# Designing a nanobody against a DUF1871 family protein

The target is a DUF1871 family protein from Sphingomonadaceae, or possibly one domain of it. Its site spans helices and loops, with hydrophobic patches beside acidic side chains.

Target sequence: MTELDAIKMLLWKEWDPIGVNDDPNASGEYDAYAEQLYGMLSRGADDDELARHLSWCVTALIGLGADDAHSSSIARKAVAIHLCHARK

Starting nanobody: QVQLQESGGGLVQAGGSLRLSCAASGSFFSLYDMGWYRQAPGKQRELVAHSFASGFIHYADSVKGRFTISRDNAKNTVYLQMNSLKPEDTAVYYCNAILPYSPRGIEAYWGQGTQVTVSS

Predicted starting complex, target first:
Amino acid sequence: MTELDAIKMLLWKEWDPIGVNDDPNASGEYDAYAEQLYGMLSRGADDDELARHLSWCVTALIGLGADDAHSSSIARKAVAIHLCHARK
Amino acid sequence: QVQLQESGGGLVQAGGSLRLSCAASGSFFSLYDMGWYRQAPGKQRELVAHSFASGFIHYADSVKGRFTISRDNAKNTVYLQMNSLKPEDTAVYYCNAILPYSPRGIEAYWGQGTQVTVSS
């Protein structure tokens, strides 16, 4: 599984601000957001920057209330995925 | 750039129906994820319905079975058919468009909103 695919799965399974992760037909809904995180990680972003970006996506793009603790949890997992793949 | 204009709001009795329209300006309407949101006085904005460009549709639990989102790509318009309306549905309804893949990243656009008032 590629780093990007792992980030896509993380966002669909665990981030899911719209609430669609119970329907496999929606598994691609967050792909553009995952691609942004992948690009940020590739440029050296840390978990604080990813968390702020995720919260901004929820409020500014999706239009819902942010959960900063949840954004931080997802950001830390995305960094962990990146570090695991960087060992290759 | 996209400009969104909602219409079709108004005053209706409980049990009645309304159809909201959201006309989008600009090109490539079929690439947008379109949504309807609402905000009642003193409450946070909430999702009502979401139509992905892929064709997947999601509804908030509070409106399932009563509301239907649809889109007409030829007319650059998204609709919200609202049946069996309740006083709890009273809110300003907003149209939203998200372009997931733009040269500037993910872009979102919002309409100015249309008032729906459901009397008991």

All structures and binding effects here are computed, not measured. Numbering is sequential along each chain, without an antibody scheme. Residues belong to the binder unless labelled as the target's.

## Round 1

Q: Does the variant with p.Ile98Thr and p.Pro100Val bind more tightly than the starting design?

A: No, it is predicted to bind far less tightly. In the starting CDR3 loop, Ile98 rests against target Leu61 and Ile62, while Pro100 grazes target Ala32. The variant cannot be placed reliably. Added polarity or a looser loop could be responsible.

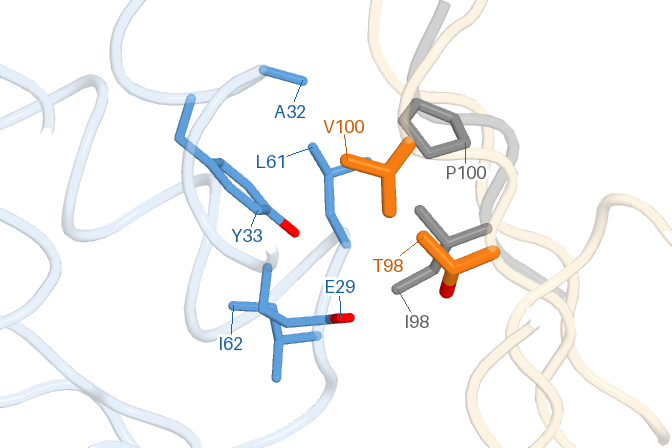
Substitutions p.Ile98Thr and p.Pro100Val, old side chains gray and new ones orange, appear with target Ala32, Leu61 and Ile62 in blue. Only one of the repeated predictions is pictured each time, with dashes for its possible hydrogen bonds; the text goes by what most predictions agree on, which may be fewer bonds.

## Round 2

Q: With p.Tyr101Asn and p.Ala108Phe, would the binder lose grip?

A: Yes, its modelled grip loosens sharply. In CDR3, Tyr101 hydrogen-bonds to target Glu35 and the target Ala32 backbone, and Ala108 lies against target Leu61. No dependable complex emerges. Asparagine may be too short, or phenylalanine too bulky.

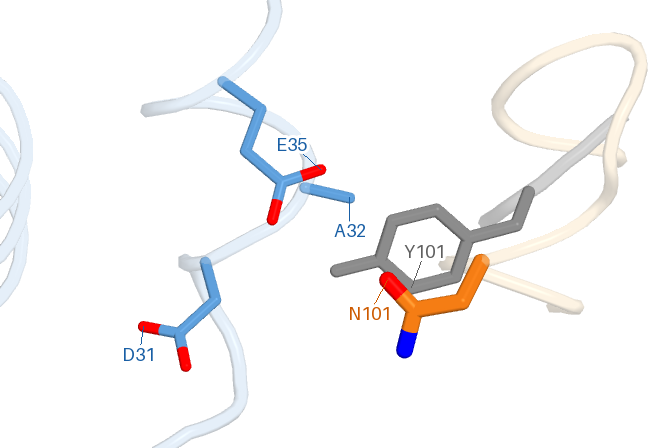
Substitution p.Tyr101Asn is shown with target Asp31, Ala32 and Glu35.

## Round 3

Q: Does p.His58Phe reduce affinity for the target?

A: No, predicted affinity increases, and the substitution is carried forward. In CDR2, His58 touches target Val20 and hydrogen-bonds to the target Ile18 backbone. Phenylalanine gives up that bond but packs against both residues, suggesting that this hydrophobic loop prefers a nonpolar ring.

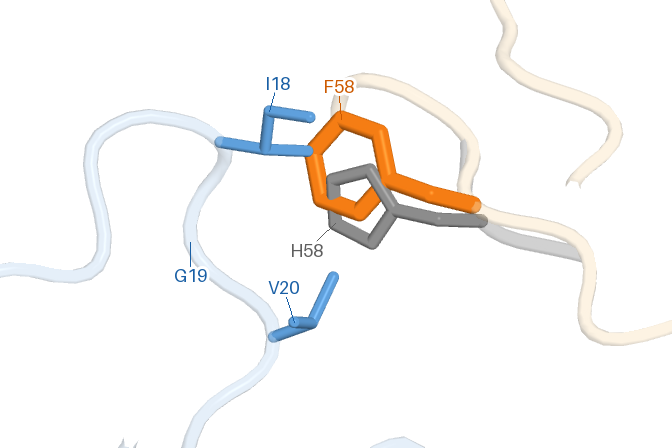
Substitution p.His58Phe appears beside target Ile18, Gly19 and Val20.

## Round 4

Q: Do p.Phe58Leu and p.Ile106Val give tighter binding than the best design so far?

A: No, computed binding is much weaker. Phe58 covers target Ile18 and Val20, while Ile106 in CDR3 nestles among target Ala32, Tyr33, Gln36 and Leu61. Smaller side chains may underfill these patches, though the variant's position is uncertain.

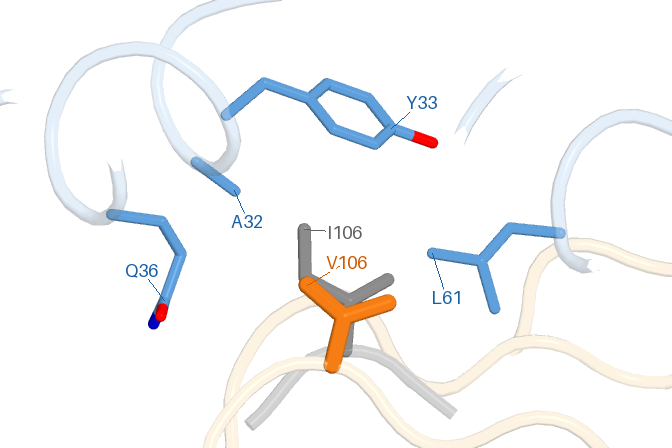
Substitution p.Ile106Val is drawn with target Ala32, Tyr33, Gln36 and Leu61.

## Round 5

Q: Would p.Phe52Asp and p.Ala108Ile loosen the binder's grip?

A: Yes, its expected grip is far looser. Phe52 in CDR2 meets target Ile18 and Glu29, and Ala108 meets target Leu61. With no trustworthy pose for the variant, repulsion from target Glu29 and crowding by isoleucine are both only possibilities.

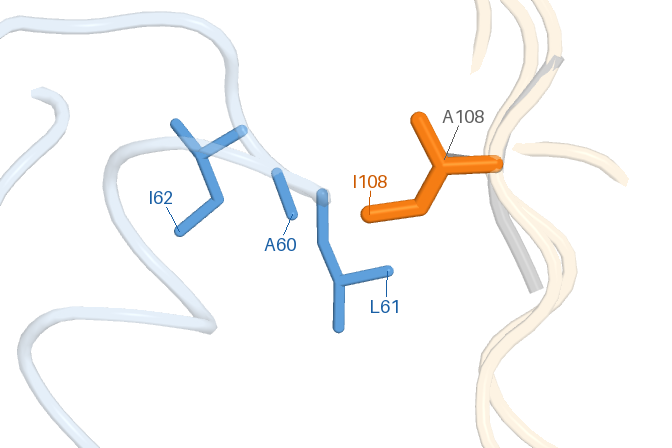
Substitution p.Ala108Ile, laid onto the earlier design's pose, appears with target Ala60, Leu61 and Ile62.

## Round 6

Q: Do p.Gly105Glu and p.Ala108Pro reduce affinity?

A: Yes, predicted affinity falls steeply. Gly105 in CDR3 only brushes target Gln36, and Ala108 sits on target Leu61. The variant finds no convincing fit. Losing glycine and adding proline could distort the loop, and glutamate may be unwelcome near the target's acids.

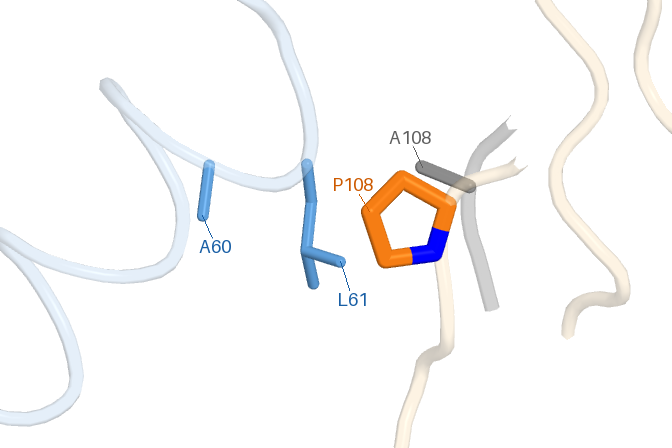
Substitution p.Ala108Pro is shown beside target Ala60 and Leu61.

## Round 7

Q: Does the p.Ile106Leu variant bind more tightly than the best design so far?

A: No, modelled binding is far weaker. Leucine keeps contact with target Tyr33, Gln36 and Leu61 but loses target Ala32. New contacts from His50 to target Ile18 and from Asn96 to the target Leu61 backbone do not compensate. Because leucine and isoleucine are isomers, shape seems to matter here.

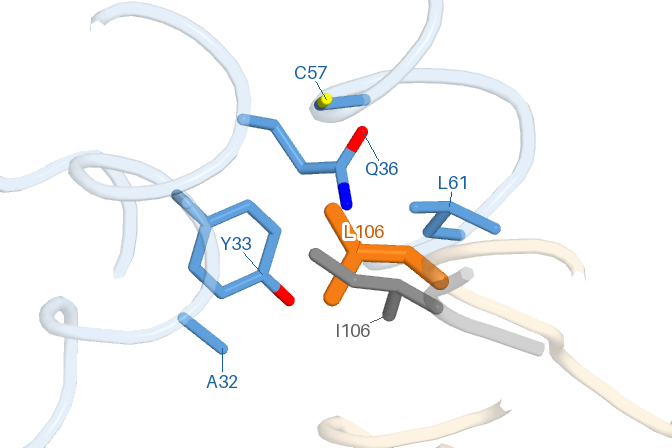
Substitution p.Ile106Leu appears among target Ala32, Tyr33, Gln36 and Leu61.

## Round 8

Q: If the p.Ile98Leu variant were made, would it lose grip?

A: Yes, its grip is predicted to loosen. Ile98 touches target Leu61 and Ile62, whereas leucine reaches only the former. Its different branching may fit this surface less comfortably.

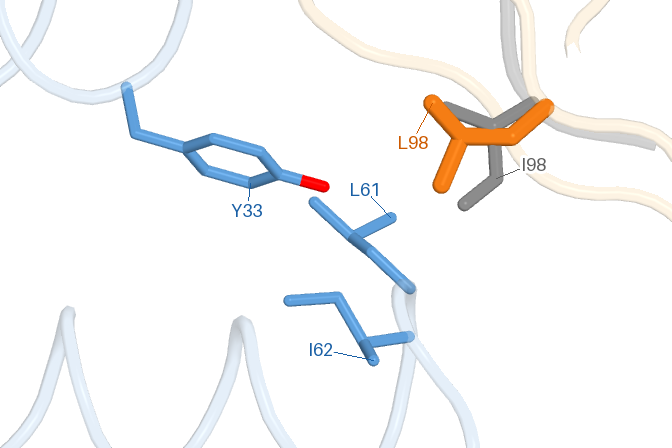
Substitution p.Ile98Leu is drawn with target Tyr33, Leu61 and Ile62.

## Round 9

Q: Does pairing p.Ile98Leu with p.Tyr101Gln reduce affinity?

A: Yes, computed affinity drops greatly. The original residues contact target Leu61, Ile62, Ala32 and Glu35, but the variant's contacts cannot be assigned. Leu98 alone costs less, so glutamine probably replaces the tyrosine poorly.

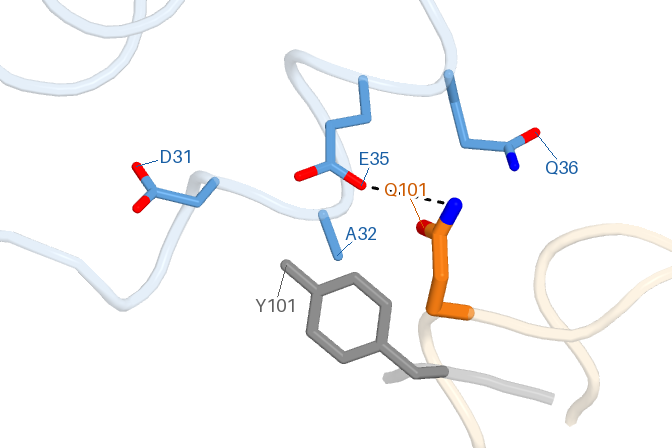
Substitution p.Tyr101Gln is shown with target Asp31, Ala32, Glu35 and Gln36.

## Round 10

Q: Do p.His50Tyr and p.Ile98Val give tighter binding than the best design so far?

A: Yes, predicted binding is tighter, and both are kept. His50 in CDR2 scarcely reaches target Ile18, while tyrosine packs against it. Val98 trades packing on target Leu61 and Ile62 for glancing contact with target Tyr33 and Leu61. The larger ring may offset that retreat, but neither substitution is tested alone.

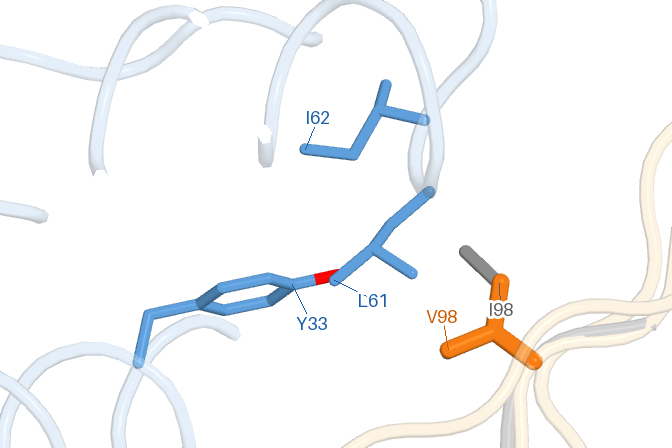
Substitution p.Ile98Val appears with target Tyr33, Leu61 and Ile62.

## Round 11

Q: With p.Tyr101Arg and p.Ile106Met, would the binder lose grip?

A: No, its modelled grip tightens, and both carry forward. Arg101 still touches target Ala32 and replaces tyrosine's hydrogen bonds with a salt bridge to target Glu35. Flexible Met106 retains target Ala32, Tyr33, Gln36 and Leu61. Elsewhere, framework Arg45 gains a hydrogen bond to the target Gly63 backbone, and Asp33 no longer sits close to the like-charged target Glu29. Charge matching, fit or both may contribute.

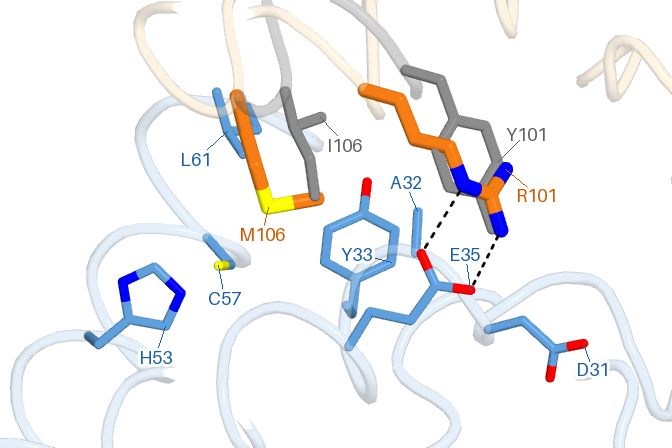
Substitutions p.Tyr101Arg and p.Ile106Met are drawn with target Ala32, Tyr33, Glu35 and Leu61.

## Round 12

Q: Do p.Phe56Gly and p.Asn96Gly reduce affinity?

A: Yes, expected affinity decreases sharply. Phe56 in CDR2 spreads over target Val20, Asp23, Asn25, Ala26 and Glu29, while glycine merely skims the last. In CDR3, Gly96 loses the hydrogen bond to the target Leu61 backbone. Either loss could matter.

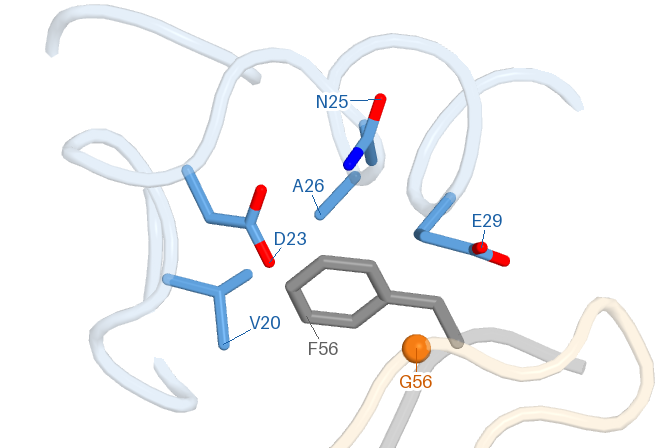
Substitution p.Phe56Gly is shown with target Val20, Asp23, Asn25, Ala26 and Glu29.

## Round 13

Q: Does the variant with p.Phe58Val and p.Ala108Asn bind more tightly than the best design so far?

A: No, it is predicted to bind much less tightly. Phe58 spans target Ile18, Gly19 and Val20, but valine reaches only the first. Asn108 stays against target Leu61 and adds a hydrogen bond to the target Ala60 backbone. Lost packing, or the cost of burying an amide, may outweigh that bond.

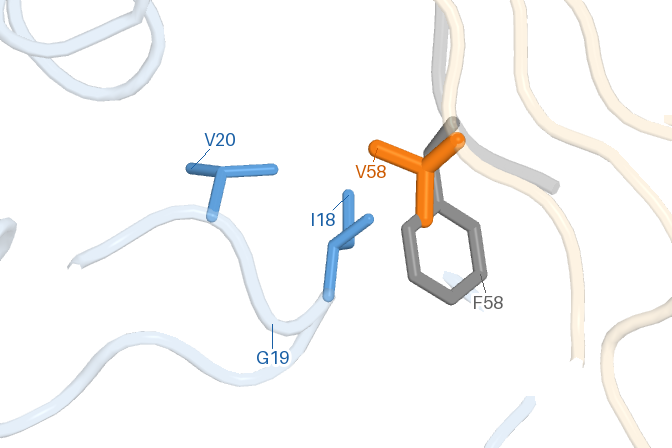
Substitution p.Phe58Val appears beside target Ile18, Gly19 and Val20.

## Round 14

Q: Would p.Tyr50Leu loosen the binder's grip?

A: Yes, its computed grip loosens greatly. Both side chains pack against target Ile18, so that contact does not explain the result. Arg45 and Asn96 lose their hydrogen bonds to the target backbone, and Asp33 again approaches target Glu29, suggesting a wider shift in how the binder sits.

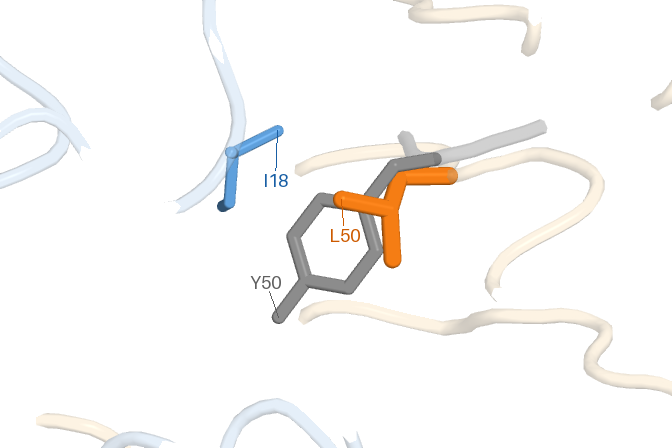
Substitution p.Tyr50Leu is drawn with target Ile18.

## Round 15

Q: Do p.Arg101Ile and p.Ala108Asn reduce affinity?

A: Yes, predicted affinity is far lower. Ile101 makes no lasting contact, forfeiting the salt bridge to target Glu35. Asn108 adds hydrogen bonds to the backbone of target Ala60 and Leu61, while Asn96 loses its own. The new bonds apparently cannot cover the losses.

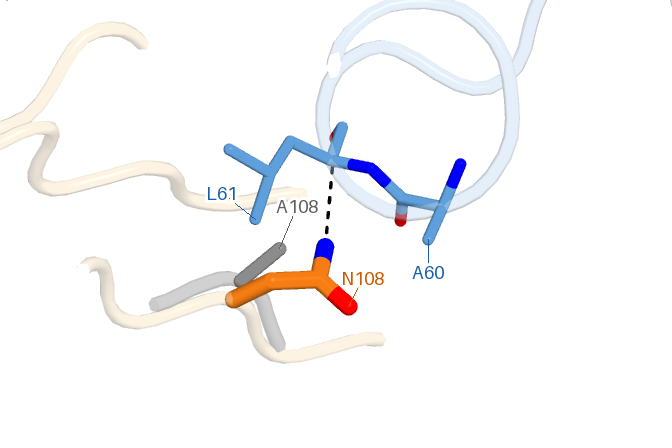
Substitution p.Ala108Asn is shown with target Ala60 and Leu61.

## Round 16

Q: Do p.Phe52Gln and p.Met106Ile give tighter binding than the best design so far?

A: No, modelled binding is far weaker. Phe52 lies against target Ile18 and Glu29, and Met106 against target Ala32, Tyr33, Gln36 and Leu61. The variant has no reliable placement. Isoleucine serves in earlier designs, so suspicion falls on the lost ring, although the pair is not separated.

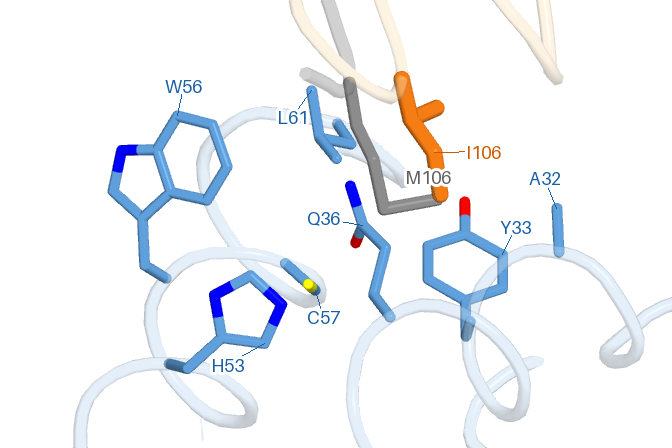
Substitution p.Met106Ile appears among target Ala32, Tyr33, Gln36 and Leu61.

## What the predictions favor

The overall best design comes from round 11 and is predicted to bind far better than the start. It carries p.His50Tyr, p.His58Phe, p.Ile98Val, p.Tyr101Arg and p.Ile106Met.

Final nanobody: QVQLQESGGGLVQAGGSLRLSCAASGSFFSLYDMGWYRQAPGKQRELVAYSFASGFIFYADSVKGRFTISRDNAKNTVYLQMNSLKPEDTAVYYCNAVLPRSPRGMEAYWGQGTQVTVSS

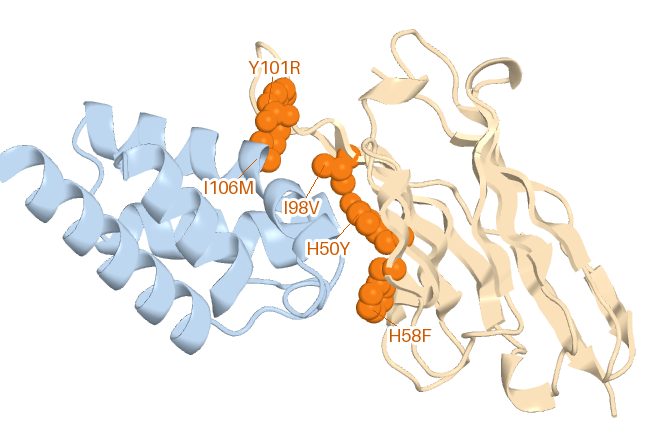
The final complex shows the target in pale blue and the binder in pale orange, with side chains that differ from the start as orange spheres.

The predictions favor an aromatic CDR2: Tyr50, Phe52 and Phe58 gather around target Ile18, while Phe56 covers the surface from target Val20 to Glu29. In CDR3, they favor positively charged Arg101 opposite target Glu35, together with flexible, hydrophobic Met106 between target Ala32 and Leu61. Compact Val98 and Ala108 also meet target Leu61. Asn96 and framework Tyr37 and Arg45 supply hydrogen bonds to the target backbone from Leu61 to Gly63.

The predictions discourage leucine at binder positions 50, 98 and 106, each tested alone. Less certainly, because the evidence comes from paired substitutions, they discourage removing the other CDR2 rings, replacing Ala108, adding acidic residues, or putting asparagine, glutamine or isoleucine at binder position 101. An extra hydrogen bond does not by itself signal a better design.